The target is a bacterial restriction endonuclease type IV Mrr domain-containing protein.

Target sequence: MEKNDFTEKMRQWLESFFKRKLASTHTVLEVLAPTSSLAKLNNEHIKGLQNYSSWDFKPDVFGIIQDKTTKHKEVVLLNRSTSALSLKEIGEINCYARLTKSTLVFLASTRGLSSEVNILLLDDDIRKRILQLNGGGEITIFAWDEKSDSINQNSIVPFNKKDFLLN

Starting minibinder sequence: MSEDDDEKEEKEILEGMLRAFLEFLKFFDSISSSNSDSNDEEDDKKFMKKFKKFMKKMDKLWERLEEARKRREKKKKKK

Structure prediction before any mutation:
């Protein structure tokens, strides 16, 4: 699958995920694939976020959701790869999440985790240190199965996110 | 160089990447635990500078890893 096609597939998946899991509690303000760094996008919803002018980076997919009760706005991030995921991809999106204070963060690949990262993530302490975010969320990683056009259920890390993603 | 030396080089590079990743996260945690949560723009700019340095370091390590893997593949094909 071409990178641009996978980016749009992931944007659509994230939009569908919001409707399925979050629509009762949150309003979806944006789901887009940025064409430039977030600091340089001419987007009114992004310009309404605290510190956006310092976000000199471009996630593959970017969302903004707002809690219907508290009106709190939260950034949602998804990076995608057509290669096996390494520590570079995990570090990159971890940094994005910390800068935006996001707690809902996804990393998707058509080839899943590299073998070396799979081994590292077997260790509970290492997995928590590299996937956990300050706000109490975790990076959720999955492989996209191109043949079934869906998440590979057995690829989801951490495992306790399986029901959240699928149901 | 032996096949064992190539495997050690790849392992050392991967361990370096993990160490750089964890050191970067420790830096971020030290910043976020300070009184700067209420005034974030200058701290975010400092953090972005460190992130860009981290990404450059990861790019260099990735390039070295790819070079080491290519040397190992060439040795396998000659064998």
């Amino acid at each position: 699958m071409e990178k641009n096609d996978f980016t749009e597939k992931m944007r659509q998946w994230l939009e569908s995920f919001f409707k399925r899991k979050l629509a009762s509690t949150h309003t979806v303000l944006e789901v887009l694939a940025p064409t430039s760094s977030l600091a340089k996008l001419n987007n009114e919803h992004i310009k309404g976020l605290q510190n956006y002018s310092s976000w000199d980076f471009k996630p593959d997919v970017f969302g903004i959701i707002q809690d219907k009760t508290t009106k709190h706005k939260e950034v949602v991030l998804l990076n995608r790869s057509t290669s096996a995921l390494s520590l570079k991809e995990i570090g990159e999106i971890n940094c994005y999440a910390r800068l935006t204070k996001s707690t809902l963060v996804f990393l998707a690949s058509t080839r899943g985790l590299s073998s070396e990262v799979n081994i590292l993530l077997l260790d509970d302490d290492i997995r928590k240190r590299i996937l956990q975010l300050n706000g109490g969320g975790e990076i959720t990683i999955f492989a996209w199965d191109e043949k079934s056009d869906s998440i590979n259920q057995n690829s989801i890390v951490p495992f306790n996110k399986k029901d959240f993603l699928l149901n | 160089m032996s096949e064992d030396d190539d495997e050690k080089e790849e392992k050392e590079i991967l361990e370096g990447m993990l160490r750089a990743f964890l050191e970067f996260l420790k830096f971020f945690d030290s910043i976020s635990s300070s009184n700067s949560d209420s005034n974030d723009e200058e701290d975010d700019k400092k953090f972005m500078k460190k992130f860009k340095k981290f990404m450059k370091k990861m790019d260099k390590l990735w390039e070295r890893l790819e070079e080491a893997r290519k040397r190992r593949e060439k040795k396998k094909k000659k064998k």

All structures and effects on binding described here are computational predictions, not measurements.

The first variant changes F to Y at position 54, in the binder's second helix, where F54 rests against target G91. Predicted affinity following the substitution turns out essentially unchanged. Y54 keeps the same contact, suggesting that the ring does the work and the hydroxyl adds little. The starting sequence remains the best design so far.

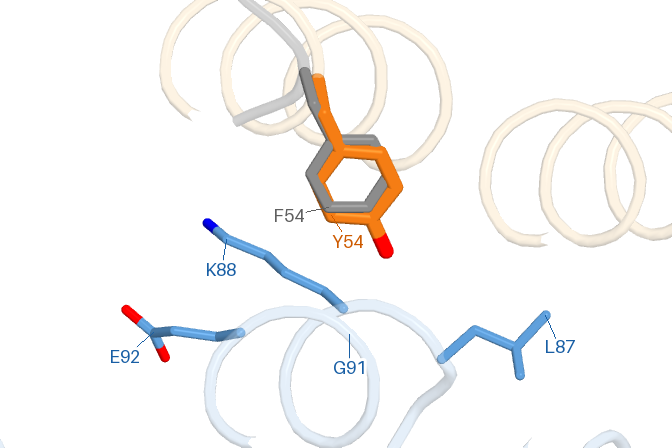
F to Y at position 54 near target L87, K88, G91 and E92, with the old side chain gray, the new one orange and target residues blue. In every panel, a dashed line is a polar contact in that particular model; a bond that most other predictions lack is treated as absent in the text.

Also in the second helix, K45 makes no persistent contact with the target. The outcome of K to R at position 45 is no real change in predicted binding. R45 likewise finds no steady partner, as might be expected when one long, basic side chain replaces another. Binder F47 picks up a contact with target R98, but the substitution is not kept.

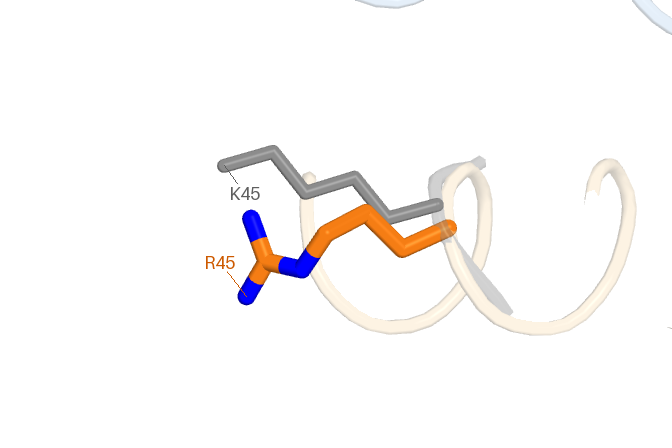
K to R at position 45, with no target residue near enough to be shown.

The next variant has D to Q at position 40, a second-helix site that only grazes target Q50 and N51. In the prediction, this mutant looks like a wash. Q40 merely brushes target N51, so the negative charge appears to matter little in this design. D40 stays.

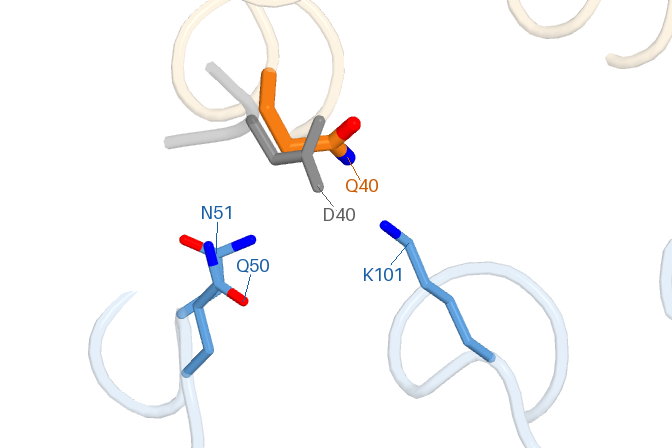
D to Q at position 40, with target Q50, N51 and K101.

In the binder's first helix, S32 forms a hydrogen bond with target N134. Computed affinity following S to T at position 32 is about the same. T32 retains only a marginal contact with N134, while binder E41 gains a hydrogen bond to target S53. The original bond may be worth little, or the new one may offset its loss. Serine is retained.

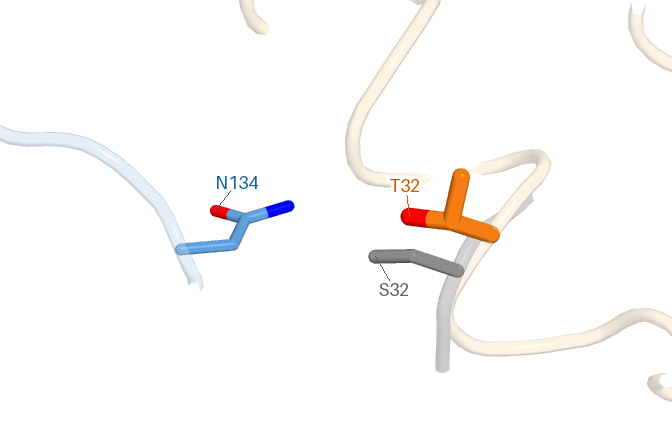
S to T at position 32, with target N134.

Binder L22, in the first helix, lies against target R129. The outcome of L to N at position 22 is a predicted loss of binding. The variant cannot be placed on the target with confidence, so its contacts offer no explanation. Asparagine is more polar than leucine and less suited to a helix, and either property could contribute. The substitution is discarded.

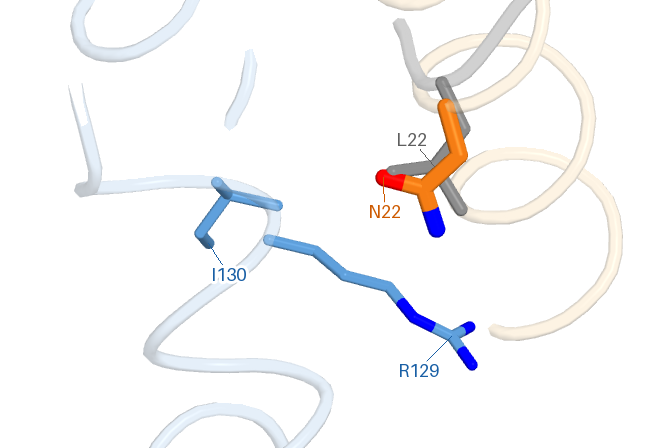
L to N at position 22, with target R129 and I130.

M to A at position 55 shortens a second-helix side chain that lies along target K88 and E92. As modelled, the mutant looks neither better nor worse. A55 scarcely reaches K88; elsewhere, binder F24 gains contact with target G91 and binder F51 loses target Y96. The methionine contacts seem dispensable here, perhaps because alanine supports the helix well. M55 is left in place.

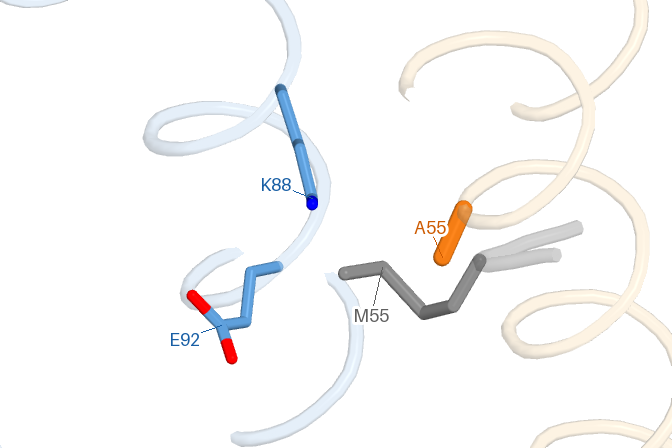
M to A at position 55, with target K88 and E92.

One turn further along, binder D59 forms a salt bridge with target K88. Predicted affinity following D to E at position 59 hardly moves. The longer E59 leans against K88 without forming the bridge, which suggests that this particular ion pair is not essential. The substitution is not adopted.

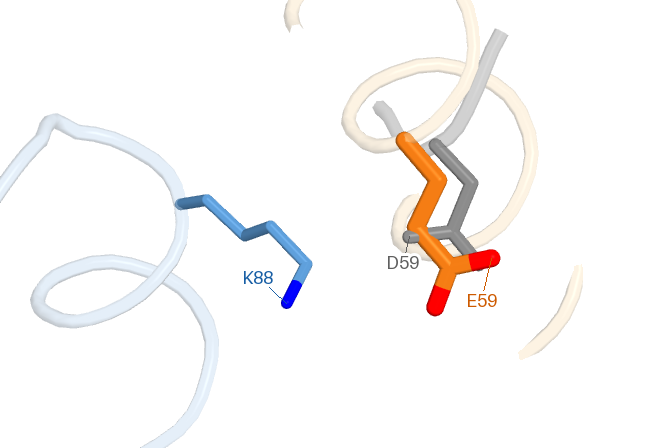
D to E at position 59, with target K88.

Binder M48 reaches from the second helix to target D56, F57 and L99. The outcome of M to Q at position 48 is no appreciable change in computed binding. Q48 trades those contacts for a hydrogen bond to the backbone of target S54, and binder D29 gains one to target N134. Polar interactions may compensate for the lost packing. Methionine stays.

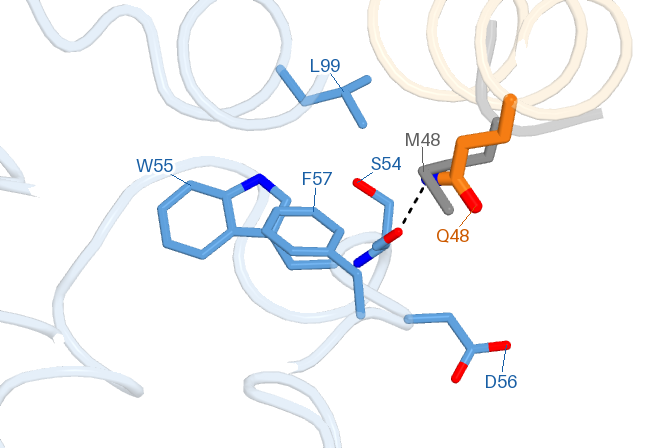
M to Q at position 48, with target S54, W55, D56, F57 and L99.

L to I at position 18 alters a first-helix residue that sits against target L87. The mutant looks level with the starting sequence in the prediction. I18 contacts target L120 instead, while binder M48 loses target F57 and binder M58 loses target K88. This nonpolar patch apparently accommodates either branching pattern, and L18 is retained.

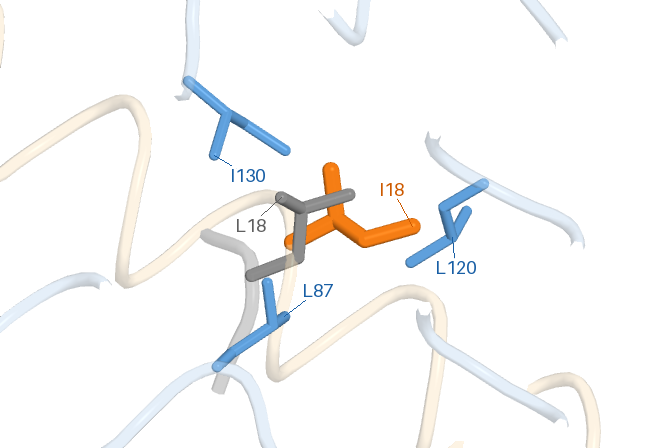
L to I at position 18, with target L87, L120 and I130.

Binder W62, in the second helix, rests against S86 in a target loop. Predicted affinity following W to N at position 62 turns out much higher. N62 forms a hydrogen bond with S86 and lies against target K88. Binder L14 and M17 now reach target L87 as binder L18 loses it, and binder F54 gains target C95. A compact amide probably suits the polar serine better than a bulky indole does, and may let both helices settle differently. This variant becomes the best design so far.

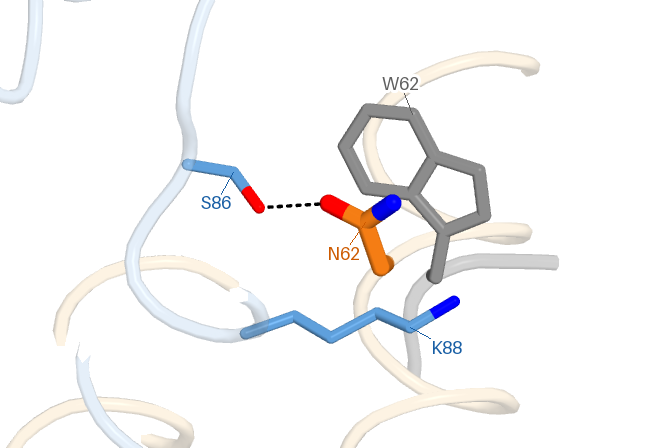
W to N at position 62, with target S86 and K88.

On that background, the next variant has F to M at position 47, where the second-helix phenylalanine contacts target L99. The outcome is a predicted gain in binding. M47 maintains the contact, and binder F51 now reaches L99 as well. A flexible, nonpolar chain may fit around the leucine more easily than a rigid ring, leaving room for its neighbour. M47 is carried forward with N62.

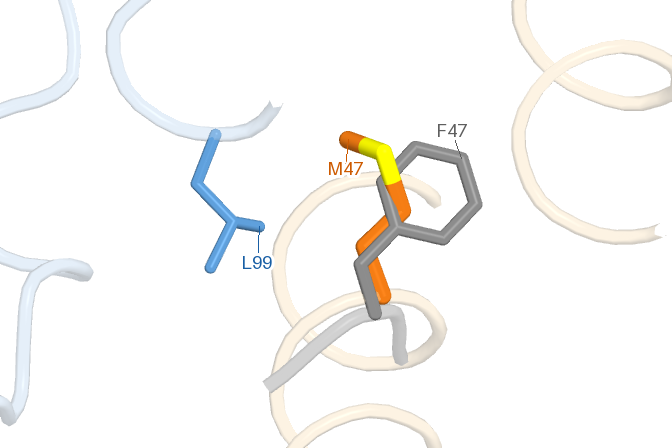
F to M at position 47, with target L99.

M to S at position 55 replaces the methionine that still spans target K88 and E92. In the prediction, this mutant looks like a step backward. S55 makes only glancing contact with K88. Binder L14 loses target L87 and L120, and binder F21 loses target N94, although binder F28, D44 and F51 gain contacts. Because alanine was tolerated, shortening alone is an incomplete explanation. Serine's weaker preference for helices may matter, as may the different background. M55 is kept.

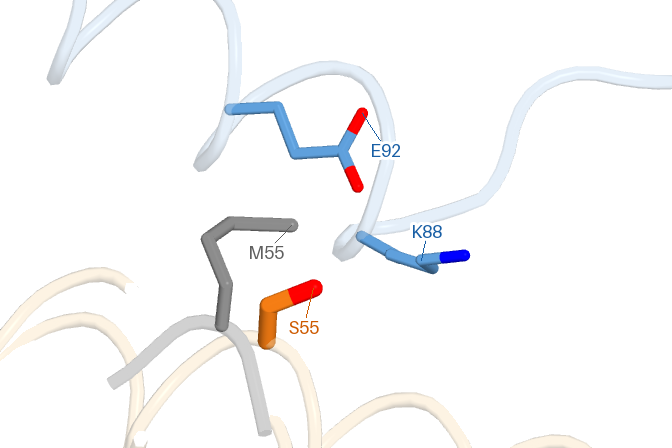
M to S at position 55, with target K88 and E92.

In the first helix of the best design so far, F28 contacts target R98 and L99. Computed affinity following F to L at position 28 turns out higher. L28 keeps R98 and exchanges L99 for target C95. Further along the interface, binder L18 gains target L87 and L120 and binder F21 gains L87, while binder L14 and M17 relinquish their contacts with that patch. The smaller side chain plausibly lets the first helix seat more favorably. L28 joins M47 and N62 in the best design so far.

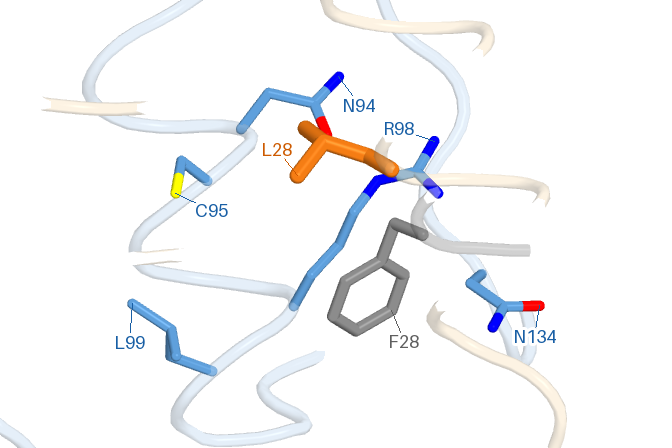
F to L at position 28, with target N94, C95, R98, L99 and N134.

Binder M58 lies in the second helix against target L87 and K88. The outcome of M to W at position 58 is a large predicted loss of binding. W58 touches the same residues, but binder L18 loses L87, binder M48 loses target D56, and a salt bridge between binder D40 and target K101 disappears. The indole is probably too bulky for this site and disturbs the fit well beyond it. The variant is set aside.

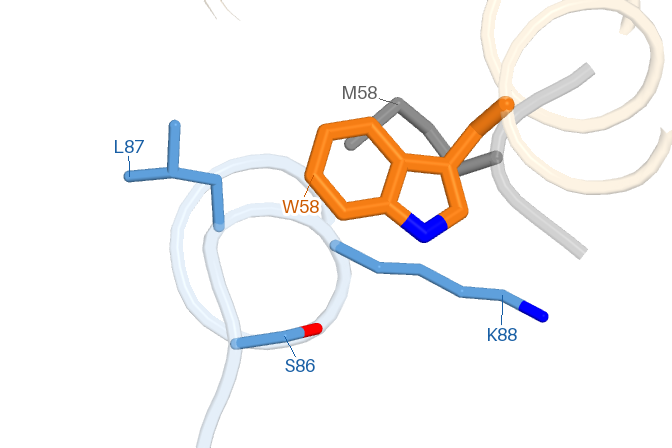
M to W at position 58, with target S86, L87 and K88.

F to E at position 51 puts an acid in place of a second-helix ring that contacts target E92, C95 and Y96. As modelled, the mutant looks like a wash. E51 still meets C95 but sits close to the like charge of E92. Binder F24 gains target G91, while binder D40 loses its bridge to target K101 and binder M48 loses target D56. These mostly unfavorable changes do not explain the tolerance. F51 stays.

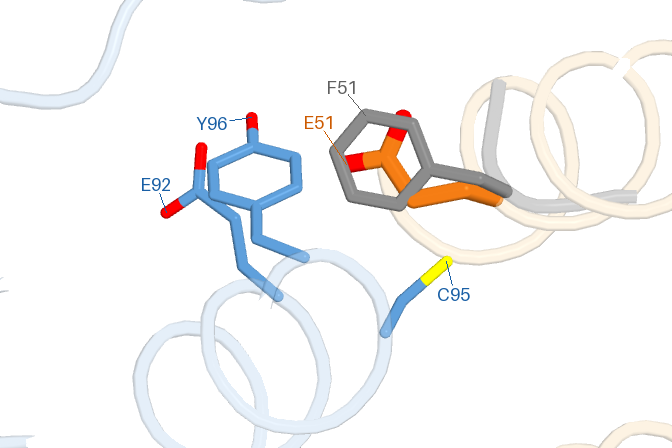
F to E at position 51, with target E92, C95 and Y96.

In the best design so far, D59 both lies against target K88 and forms a salt bridge with it. Predicted affinity following D to T at position 59 is about the same. T59 makes a hydrogen bond to K88, and the bridge from binder D40 to target K101 is lost. As with glutamate earlier, another kind of contact with the lysine seems sufficient. Aspartate is retained.

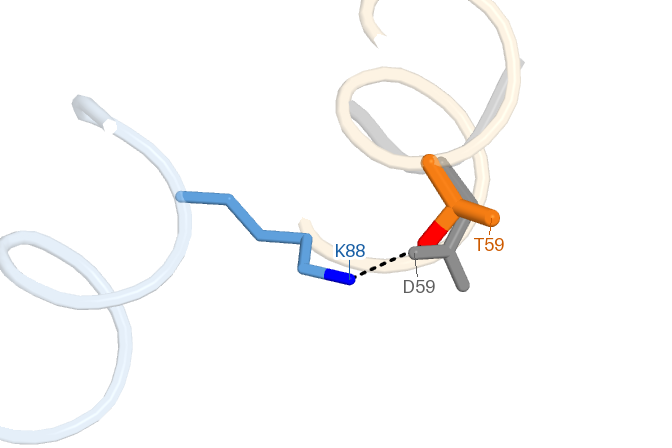
D to T at position 59, with target K88.

Binder D44, in the second helix, forms a hydrogen bond with target S54 and nestles against that residue and target L99. The outcome of D to N at position 44 is no real change in predicted binding. N44 preserves these interactions, and binder D40 adds a hydrogen bond to target N51. Shape and hydrogen bonding thus appear to count for more than charge here. The substitution is not carried forward.

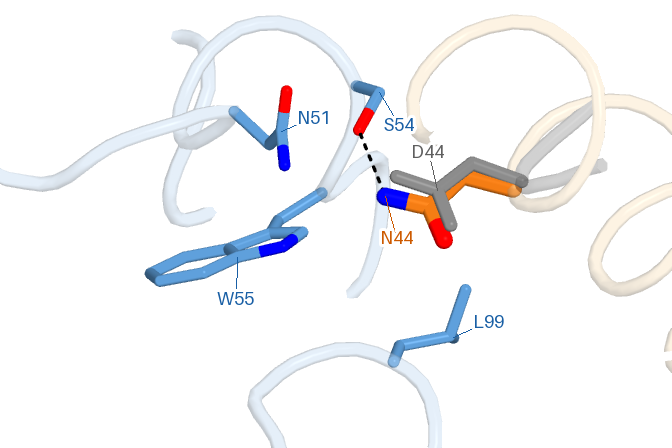
D to N at position 44, with target N51, S54, W55 and L99.

M to G at position 55 removes the side chain that runs along target K88 and E92. In the prediction, this mutant looks like a major step backward. G55 is left with only a faint contact to K88. Binder F24 gains target G91, but binder M48 and K52 both lose target D56, and binder N62 loses its hydrogen bond to target S86. The order of alanine, serine and glycine follows their falling helix propensity, suggesting that this position must support the second helix, although each was tested on a different background. M55 is kept.

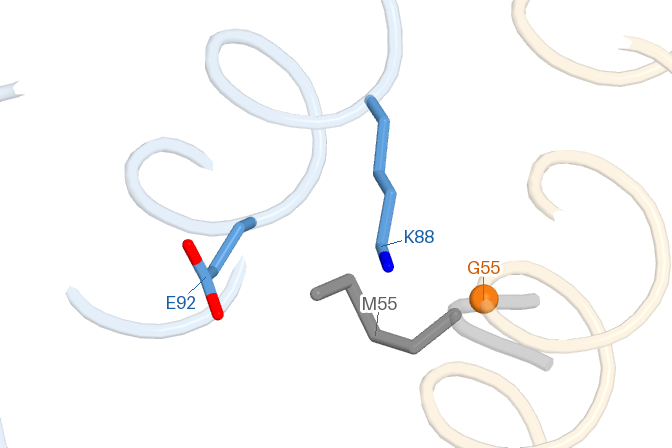
M to G at position 55, with target K88 and E92.

The best design overall combines W to N at position 62, F to M at position 47 and F to L at position 28. It is predicted to bind far better than the starting sequence, and its interface is modelled with confidence.

Final minibinder sequence: MSEDDDEKEEKEILEGMLRAFLEFLKFLDSISSSNSDSNDEEDDKKMMKKFKKFMKKMDKLNERLEEARKRREKKKKKK

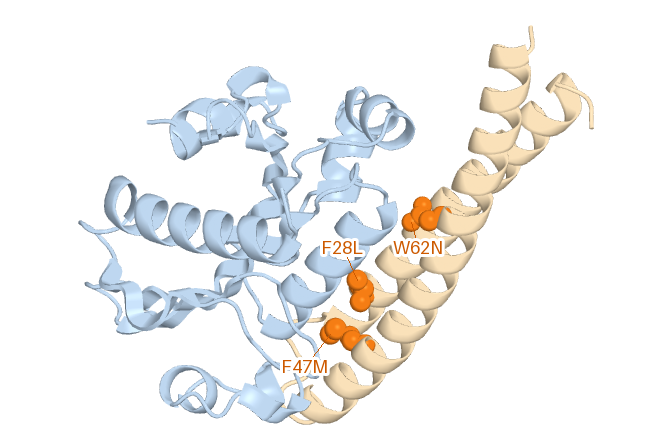
The final complex, with the target pale blue, the binder pale orange and side chains that differ from the starting sequence shown as orange spheres.

The predictions favor a binder whose two helices cover the target surface from L87 to L99 with moderately sized nonpolar side chains. Binder L18, F21 and M58 gather around target L87; F21 and F54 cover target G91; F24, L28 and F51 meet target C95; and M47 and M48 lie against target L99. Leucine at position 28 and methionine at position 47 are preferred to phenylalanine. The largest predicted gain comes from replacing tryptophan at position 62 with asparagine, a small polar residue able to hydrogen-bond to target S86.

Salt bridges surround this core, linking binder D29 to target R98 and R129, D40 to target K101, K52 to target D56, D59 to target K88 and R69 to target E116. The acids tested, at binder positions 40, 44 and 59, can each give way to a neutral polar residue with little predicted effect, and even binder positions 48 and 51 tolerate the polar replacements tried. The predictions argue against tryptophan at position 58 or 62, asparagine in place of leucine at position 22, and serine or especially glycine at position 55, where a helix-favoring residue such as methionine is the safer choice.